Interviewer: The target is an SCP2 domain-containing protein from Chitinophaga, possibly just one domain of it: MTKTLYYPFMDTLMYAFPPTFKDVPANEGTVVSMIITTDIGGRWNIIRDVHNWTLDKQPDIRADASITLDPVTAWKLFSKSWHLADVTDKVTINGNVQLGEQALKMVSVMA

The starting design is an 81-residue minibinder: RSRRRLEELEEEFLRVFREASRRLEAARNLEEYLENLEASARRNFRLLRKYFELEQGDDEYLQDLIDKNGERFIKFIRKLQ

This is the structural model for those sequences.
Amino acid sequence: MTKTLYYPFMDTLMYAFPPTFKDVPANEGTVVSMIITTDIGGRWNIIRDVHNWTLDKQPDIRADASITLDPVTAWKLFSKSWHLADVTDKVTINGNVQLGEQALKMVSVMA
Amino acid sequence: RSRRRLEELEEEFLRVFREASRRLEAARNLEEYLENLEASARRNFRLLRKYFELEQGDDEYLQDLIDKNGERFIKFIRKLQ
Repeated sequence: MTKTLYYPFMDTLMYAFPPTFKDVPANEGTVVSMIITTDIGGRWNIIRDVHNWTLDKQPDIRADASITLDPVTAWKLFSKSWHLADVTDKVTINGNVQLGEQALKMVSVMA
Repeated sequence: RSRRRLEELEEEFLRVFREASRRLEAARNLEEYLENLEASARRNFRLLRKYFELEQGDDEYLQDLIDKNGERFIKFIRKLQ
């Protein structure tokens, strides 16, 4: 699967990133990032506003929490081929663990 | 010939993608945001199906996979309301 097909597909899914966090409390300016590795992936950030979260695609933003996974792991979570417990060694959470785990739940729930 | 059709689809996909981003950014509330997201997702999955048909032909497994993932995503969006 090429970036021309994978990226638009994943990008559409990532527009669900902000509403998945609608009930997650955080200080204004908090950043949570989802990073899909290699040249077919990308970086998606959500930034806490006063009332909600906004999707952002800056490649270099400093995140308070991030999850990093490869394109295959992201696809298998989306397709319900794997559960969260099956991928703990294939996903890296950096920073705030609770925010990172919430982001990881978004990927598996979309599946 | 096939190359030209693929380039035309890629241009259409980018235009549709940019329009969808503008609508989502302009949404006034969560309900409007999710309605716009559903509409955008439906268009994107249709374009992806056309792209695969031109690039790889009539691959039933791949077409079925695109349809099933599209349906799951739409159901997920509806549950977020």

Where do they meet?

Designer: The binder's three helices cover a mostly helical, largely nonpolar surface. It includes the target's L5, P8, F9, T12, L13, Y15, A16 and P19, along with W75 and M110 further along the chain. All structures and outcomes here are computed predictions, with no binding measured by experiment.

Interviewer: What does F13H/F73D do to the binder?

Designer: It ranks worse than the start. The binder's F13 rests against the target's P8, and F73 against T12, L13, A16 and M110. The variant has no reliable placement, so its contacts are unknown. Both substitutions put polar groups against mostly nonpolar surface, a plausible cost, but their effects can't be separated.

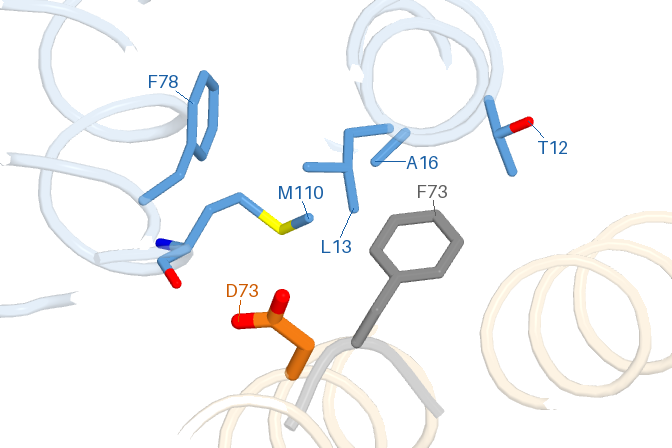
F73D beside target T12, L13, A16, F78 and M110, with the old side chain gray, the new one orange and target residues blue. Dashes in these pictures mark polar contacts in a single prediction; the text goes by what most predictions agree on, which may be fewer bonds.

Interviewer: And L37H, in the second helix?

Designer: That ranks far worse. Leucine lies against the target's Y15 and A16, and with histidine the predicted complex becomes uncertain. I infer that this spot suits an aliphatic side chain better than a ring whose nitrogens need hydrogen-bond partners.

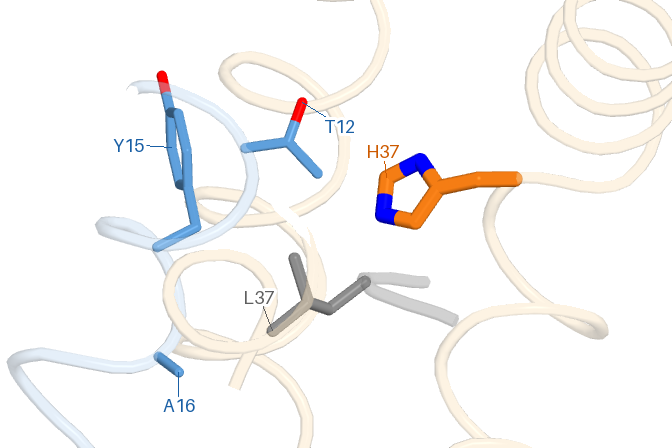
L37H, overlaid on the earlier pose, near target T12, Y15 and A16.

Interviewer: How about F73E/L80S?

Designer: The pair is predicted to impair binding, and no dependable arrangement emerges. Glutamate brings charge to the patch around the target's L13 and A16, while serine removes the leucine that touches P19. Either could be responsible.

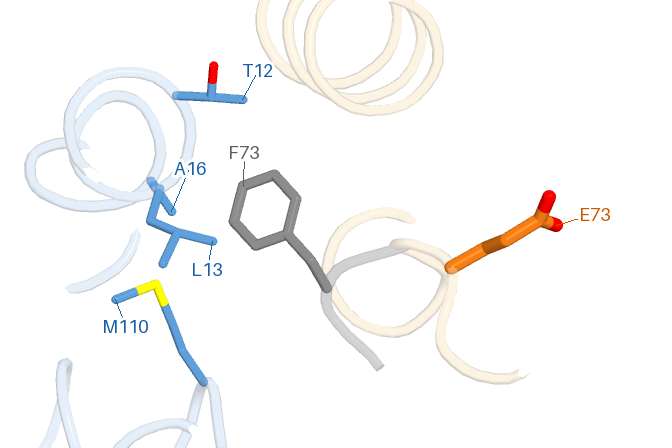
F73E, overlaid on the earlier pose, near target T12, L13, A16 and M110.

Interviewer: What happens with Y33M?

Designer: It ranks worse. The binder's tyrosine leans on the target's P19 and hydrogen-bonds to the backbone of Y15. Methionine's placement is unclear, but it has neither the ring nor the hydroxyl, so being hydrophobic is apparently not enough.

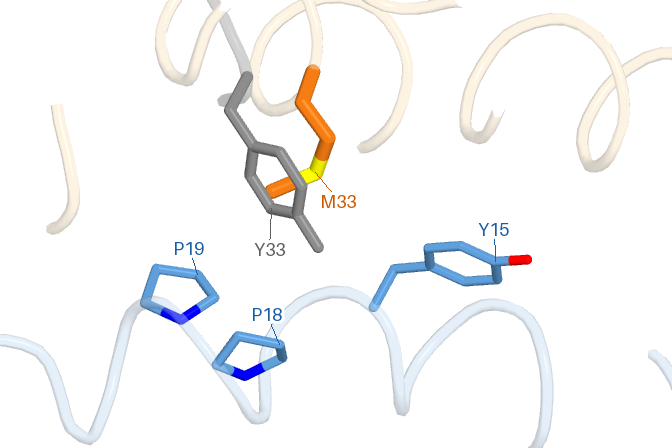
Y33M beside target Y15, P18 and P19.

Interviewer: And Y33E at the same position?

Designer: Glutamate also ranks worse, again without a trustworthy structure. It can't normally donate a hydrogen bond to a backbone carbonyl, and it offers proline no flat face. Both results suggest that tyrosine's combination of ring and hydroxyl matters.

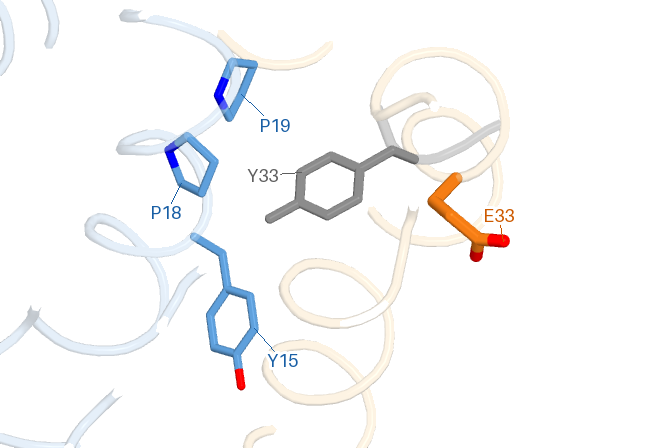
Y33E, overlaid on the earlier pose, near target Y15, P18 and P19.

Interviewer: What about F13M/Y51D?

Designer: This design ranks worse, so the start remains the current lead. It gives up the binder's rings against the target's P8 and against T4 and L5, and its position on the target is unresolved. Lost nonpolar coverage is a reasonable explanation, though I can't assign it to either substitution.

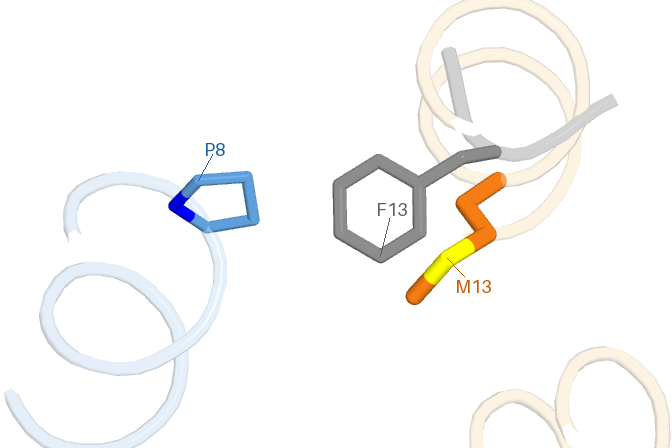
F13M, overlaid on the earlier pose, near target P8.

Interviewer: How does S21K fare?

Designer: It ranks better and becomes the current lead. Serine's hydrogen bond to the target's Y15 disappears, and lysine sits near the target's K57, a like charge, so the local contacts don't explain the gain. Elsewhere, the binder's L37 reaches T12, F52 reaches M1, and Q81 makes a backbone hydrogen bond with K22. The benefit may be indirect.

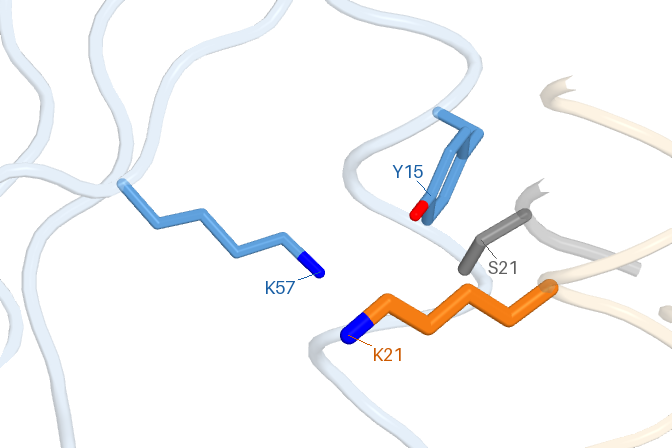
S21K beside target Y15 and K57.

Interviewer: With that lysine in place, what does F45W do?

Designer: It is predicted to improve binding, and is kept. Phenylalanine touches the target's F9, whereas tryptophan also reaches L13 and F78. The larger ring may fill this hydrophobic patch better in this design, though contacts also shift elsewhere: the binder's F52 gains W75, for example, while L48 loses L5.

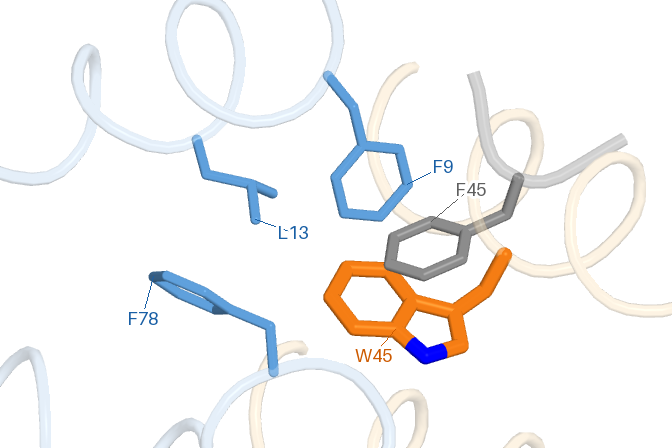
F45W beside target F9, L13 and F78.

Interviewer: What comes of L24I?

Designer: It ranks better and joins the current lead. Both side chains lie against the target's Y15, so the contacts offer no clear reason. Isoleucine's branching may subtly alter the fit. The binder's R72 also comes against the target's K80, although their charges are alike.

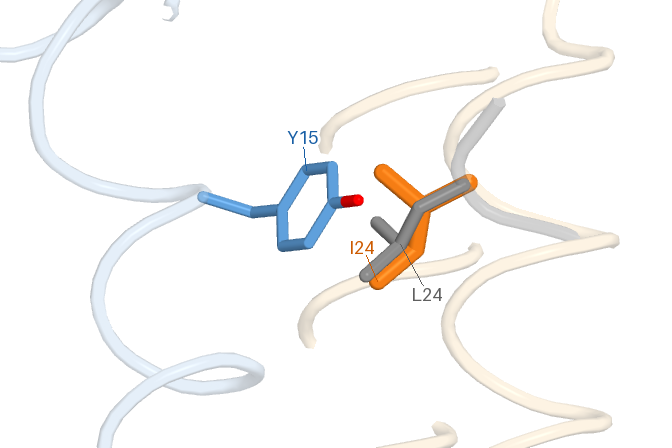
L24I beside target Y15.

Interviewer: And the two substitutions F17Y/F73Y?

Designer: Together they rank better, and both carry forward. The binder's residue 17 keeps the target's P8 and trades F9 for D11, with which it forms a hydrogen bond. Residue 73 keeps L13, A16 and M110, and adds a hydrogen bond to the L13 backbone. Meanwhile, the binder's N69 loses its bond to the M110 backbone. Each tyrosine retains a ring and finds a polar partner, which plausibly helps, but neither can take the credit alone.

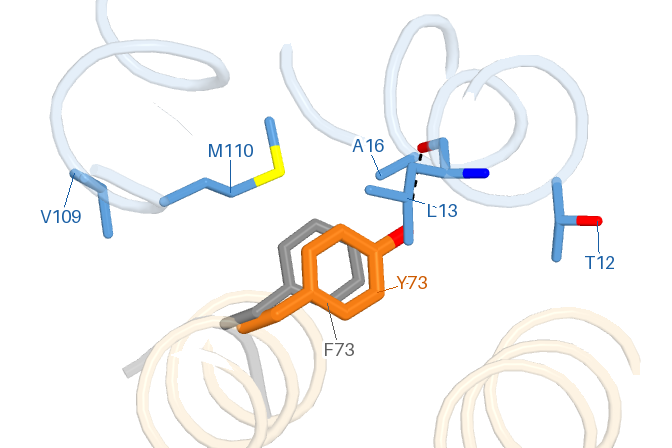
F73Y beside target T12, L13, A16, V109 and M110.

Interviewer: Where does Y73R/Q81E land?

Designer: It ranks far worse, and the binder shifts on the target. Arginine loses tyrosine's hydrogen bond and its contacts with the target's L13, A16 and M110, merely grazing S81. The binder's W45 loses L13 too. Residue 81 goes from brushing the target's K22 to no lasting contact. I suspect position 73, since it gives up much more, but the pair doesn't prove that.

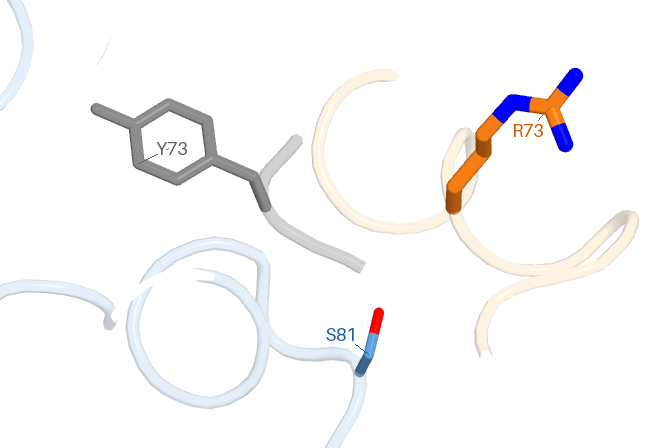
Y73R near target S81, with the old binder overlaid on the new pose.

Interviewer: What if W45F restores the original residue there?

Designer: It ranks about the same, and tryptophan stays. In this background, tryptophan touches the target's F9 and L13, and phenylalanine reaches both plus F78. Either ring seems to serve now, so tryptophan's earlier advantage probably depends on the surrounding design.

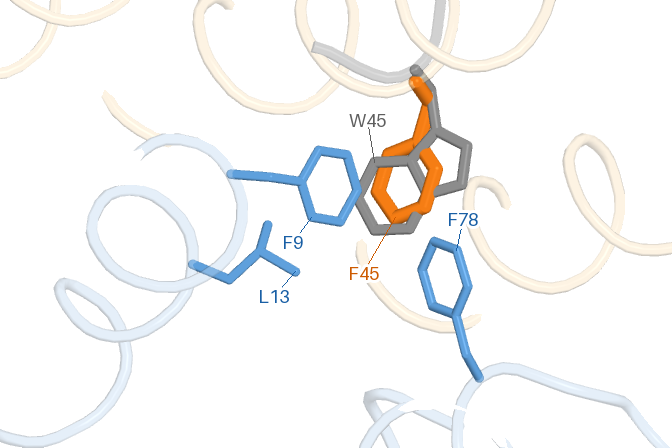
W45F beside target F9, L13 and F78.

Interviewer: And N69G, in the third helix?

Designer: Predicted binding is essentially unchanged, so it isn't adopted. Asparagine touches the target's S79 and hydrogen-bonds to its backbone, while glycine only skims F78. That bond appears dispensable, perhaps because water can replace it.

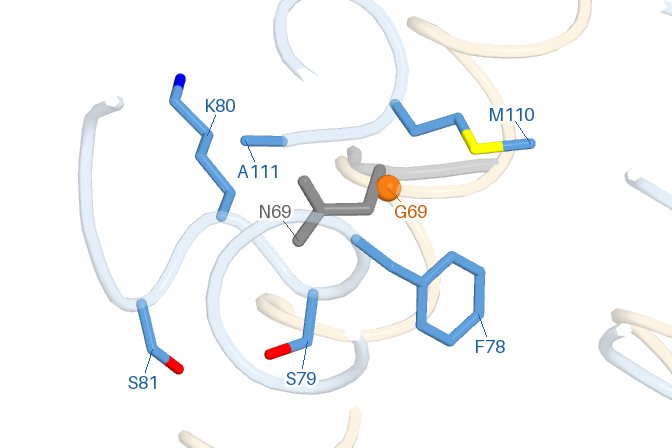
N69G near target F78, S79, K80 and S81.

Interviewer: What does Y73W/Q81Y give?

Designer: A design that ranks worse. Tryptophan keeps the target's L13 and A16 and reaches F78 and K80, but loses M110 and the hydrogen bond to L13. The binder's W45 also loses L13. New backbone hydrogen bonds from the binder's L80 and Y81 to the target's K22 don't compensate. The bulkier ring may disturb its neighbours, though Q81Y could contribute.

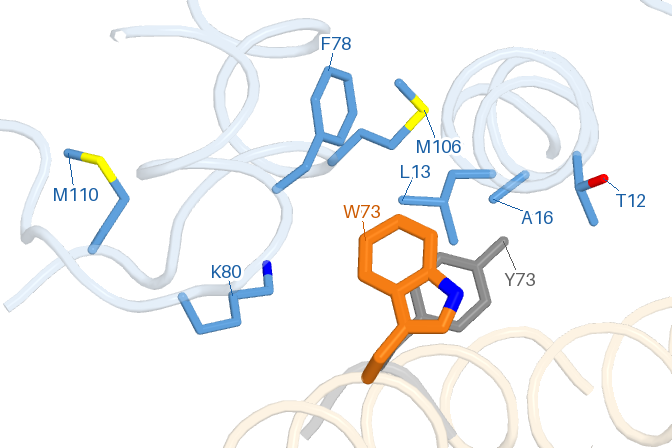
Y73W near target L13, A16, F78, K80 and M110.

Interviewer: How about F52I?

Designer: It ranks level with the current lead, which stays as it is. Phenylalanine touches the target's W75, and isoleucine has no consistent partner. That aromatic contact seems to contribute little.

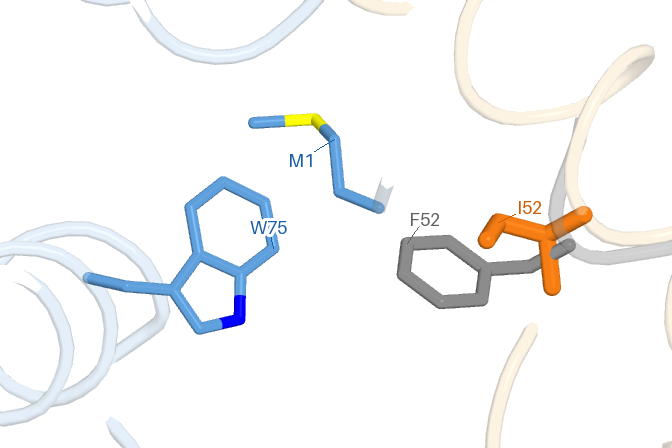
F52I near target M1 and W75.

Interviewer: What is the result of R23A/N44L?

Designer: The pair is predicted to improve binding and becomes the current lead. Residue 23 has no stable target contact before or after. At 44, leucine touches the target's F9 and T12 just as asparagine does, but without an amide to satisfy. Elsewhere, the binder's E10 gains T4, L48 gains L5, and D64 forms a salt bridge with K76, while L65 loses K80 and Y73 loses M110. A better nonpolar match at 44 is plausible, but alanine could also help by stabilizing its helix.

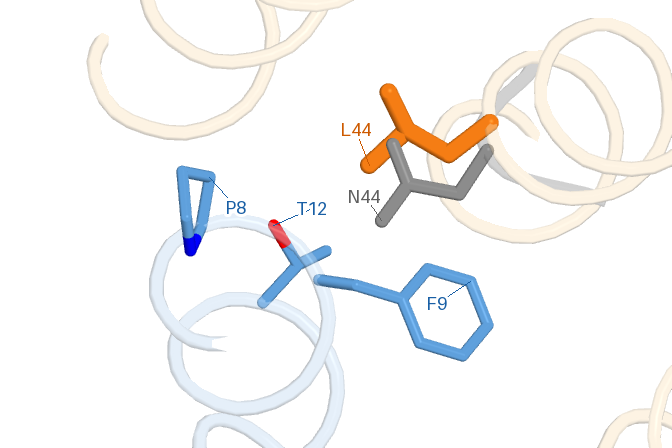
N44L beside target P8, F9 and T12.

Interviewer: And K68R/N69G on that background?

Designer: The ranking hardly moves, and neither is kept. Residue 68 loses a glancing contact with the target's S81, and residue 69 picks up one with S79. The binder's R72 gains a hydrogen bond to the S79 backbone, while the D64 salt bridge disappears. This edge seems able to exchange contacts at little cost.

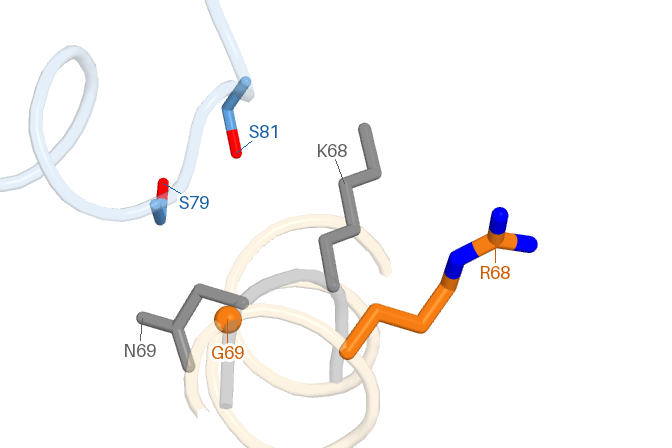
K68R/N69G near target S79 and S81.

Interviewer: What does L65D do?

Designer: It ranks about the same and isn't carried forward. Leucine rests against the target's W75 and S79, whereas aspartate scarcely reaches S79. The D64 salt bridge is lost, but the binder's N69 and L80 gain hydrogen bonds involving S79 and K22, respectively. The charge is probably tolerated because it can stay in water.

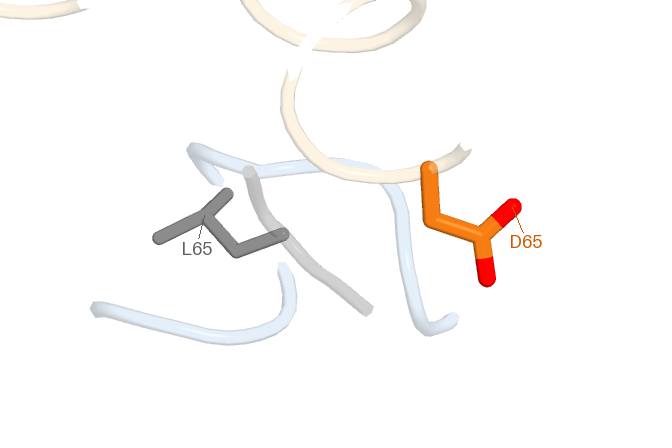
L65D, with the old binder overlaid on the new pose and no target residue close enough to be drawn.

Interviewer: And L44I?

Designer: That ranks worse, so leucine stays. Isoleucine still touches the target's F9 and T12, but the binder's F13 loses F9, L14 loses P8, and L30 loses K22. Gains at S79 and M110 don't make up for it. Branching close to the backbone may fit poorly here or weaken the helix, so shape appears to matter as well as hydrophobicity.

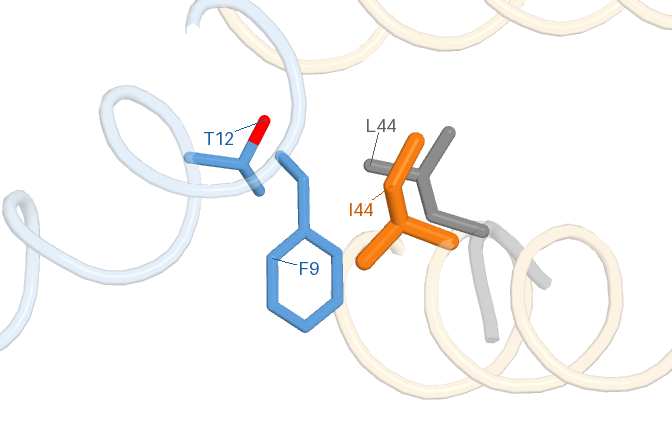
L44I beside target F9 and T12.

Interviewer: Which design comes out best overall?

Designer: The one carrying F17Y/S21K/R23A/L24I/N44L/F45W/F73Y. It ranks far better than the start, and its interface is predicted with confidence. Its sequence is: RSRRRLEELEEEFLRVYREAKRAIEAARNLEEYLENLEASARRLWRLLRKYFELEQGDDEYLQDLIDKNGERYIKFIRKLQ

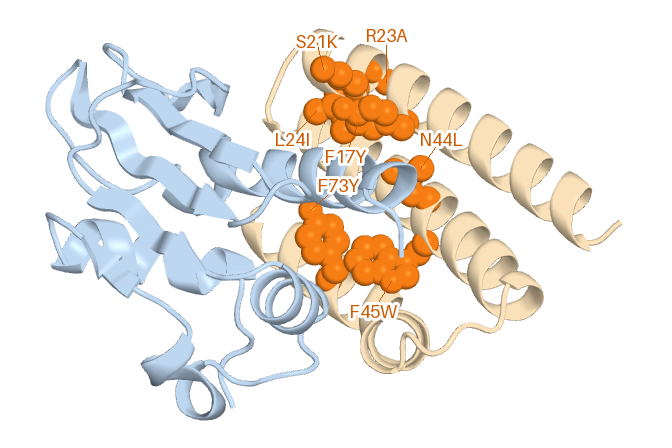
The final complex, with the target pale blue, the binder pale orange and side chains that differ from the start shown as orange spheres.

Interviewer: So what does this target want from a binder?

Designer: The predictions favor close, mostly nonpolar coverage from the target's L5 to P19. The clearest evidence supports the binder's L37 against T12, Y15 and A16, and Y33 against P19 with its hydrogen bond to the Y15 backbone. They favor leucine over isoleucine at 44, isoleucine over leucine at 24, and either tryptophan or phenylalanine at 45, against F9 and L13. Tyrosines at 17 and 73, bonding to D11 and the L13 backbone, are favored as a pair. Lysine is preferred to serine at 21, for unclear reasons.

Binder positions 52, 65, 68 and 69 look tolerant. The predictions argue against histidine at 37 and methionine or glutamate at 33. They also caution against charge or extra bulk at 73, and against giving up the rings at 13 and 51, though that evidence comes only from paired substitutions.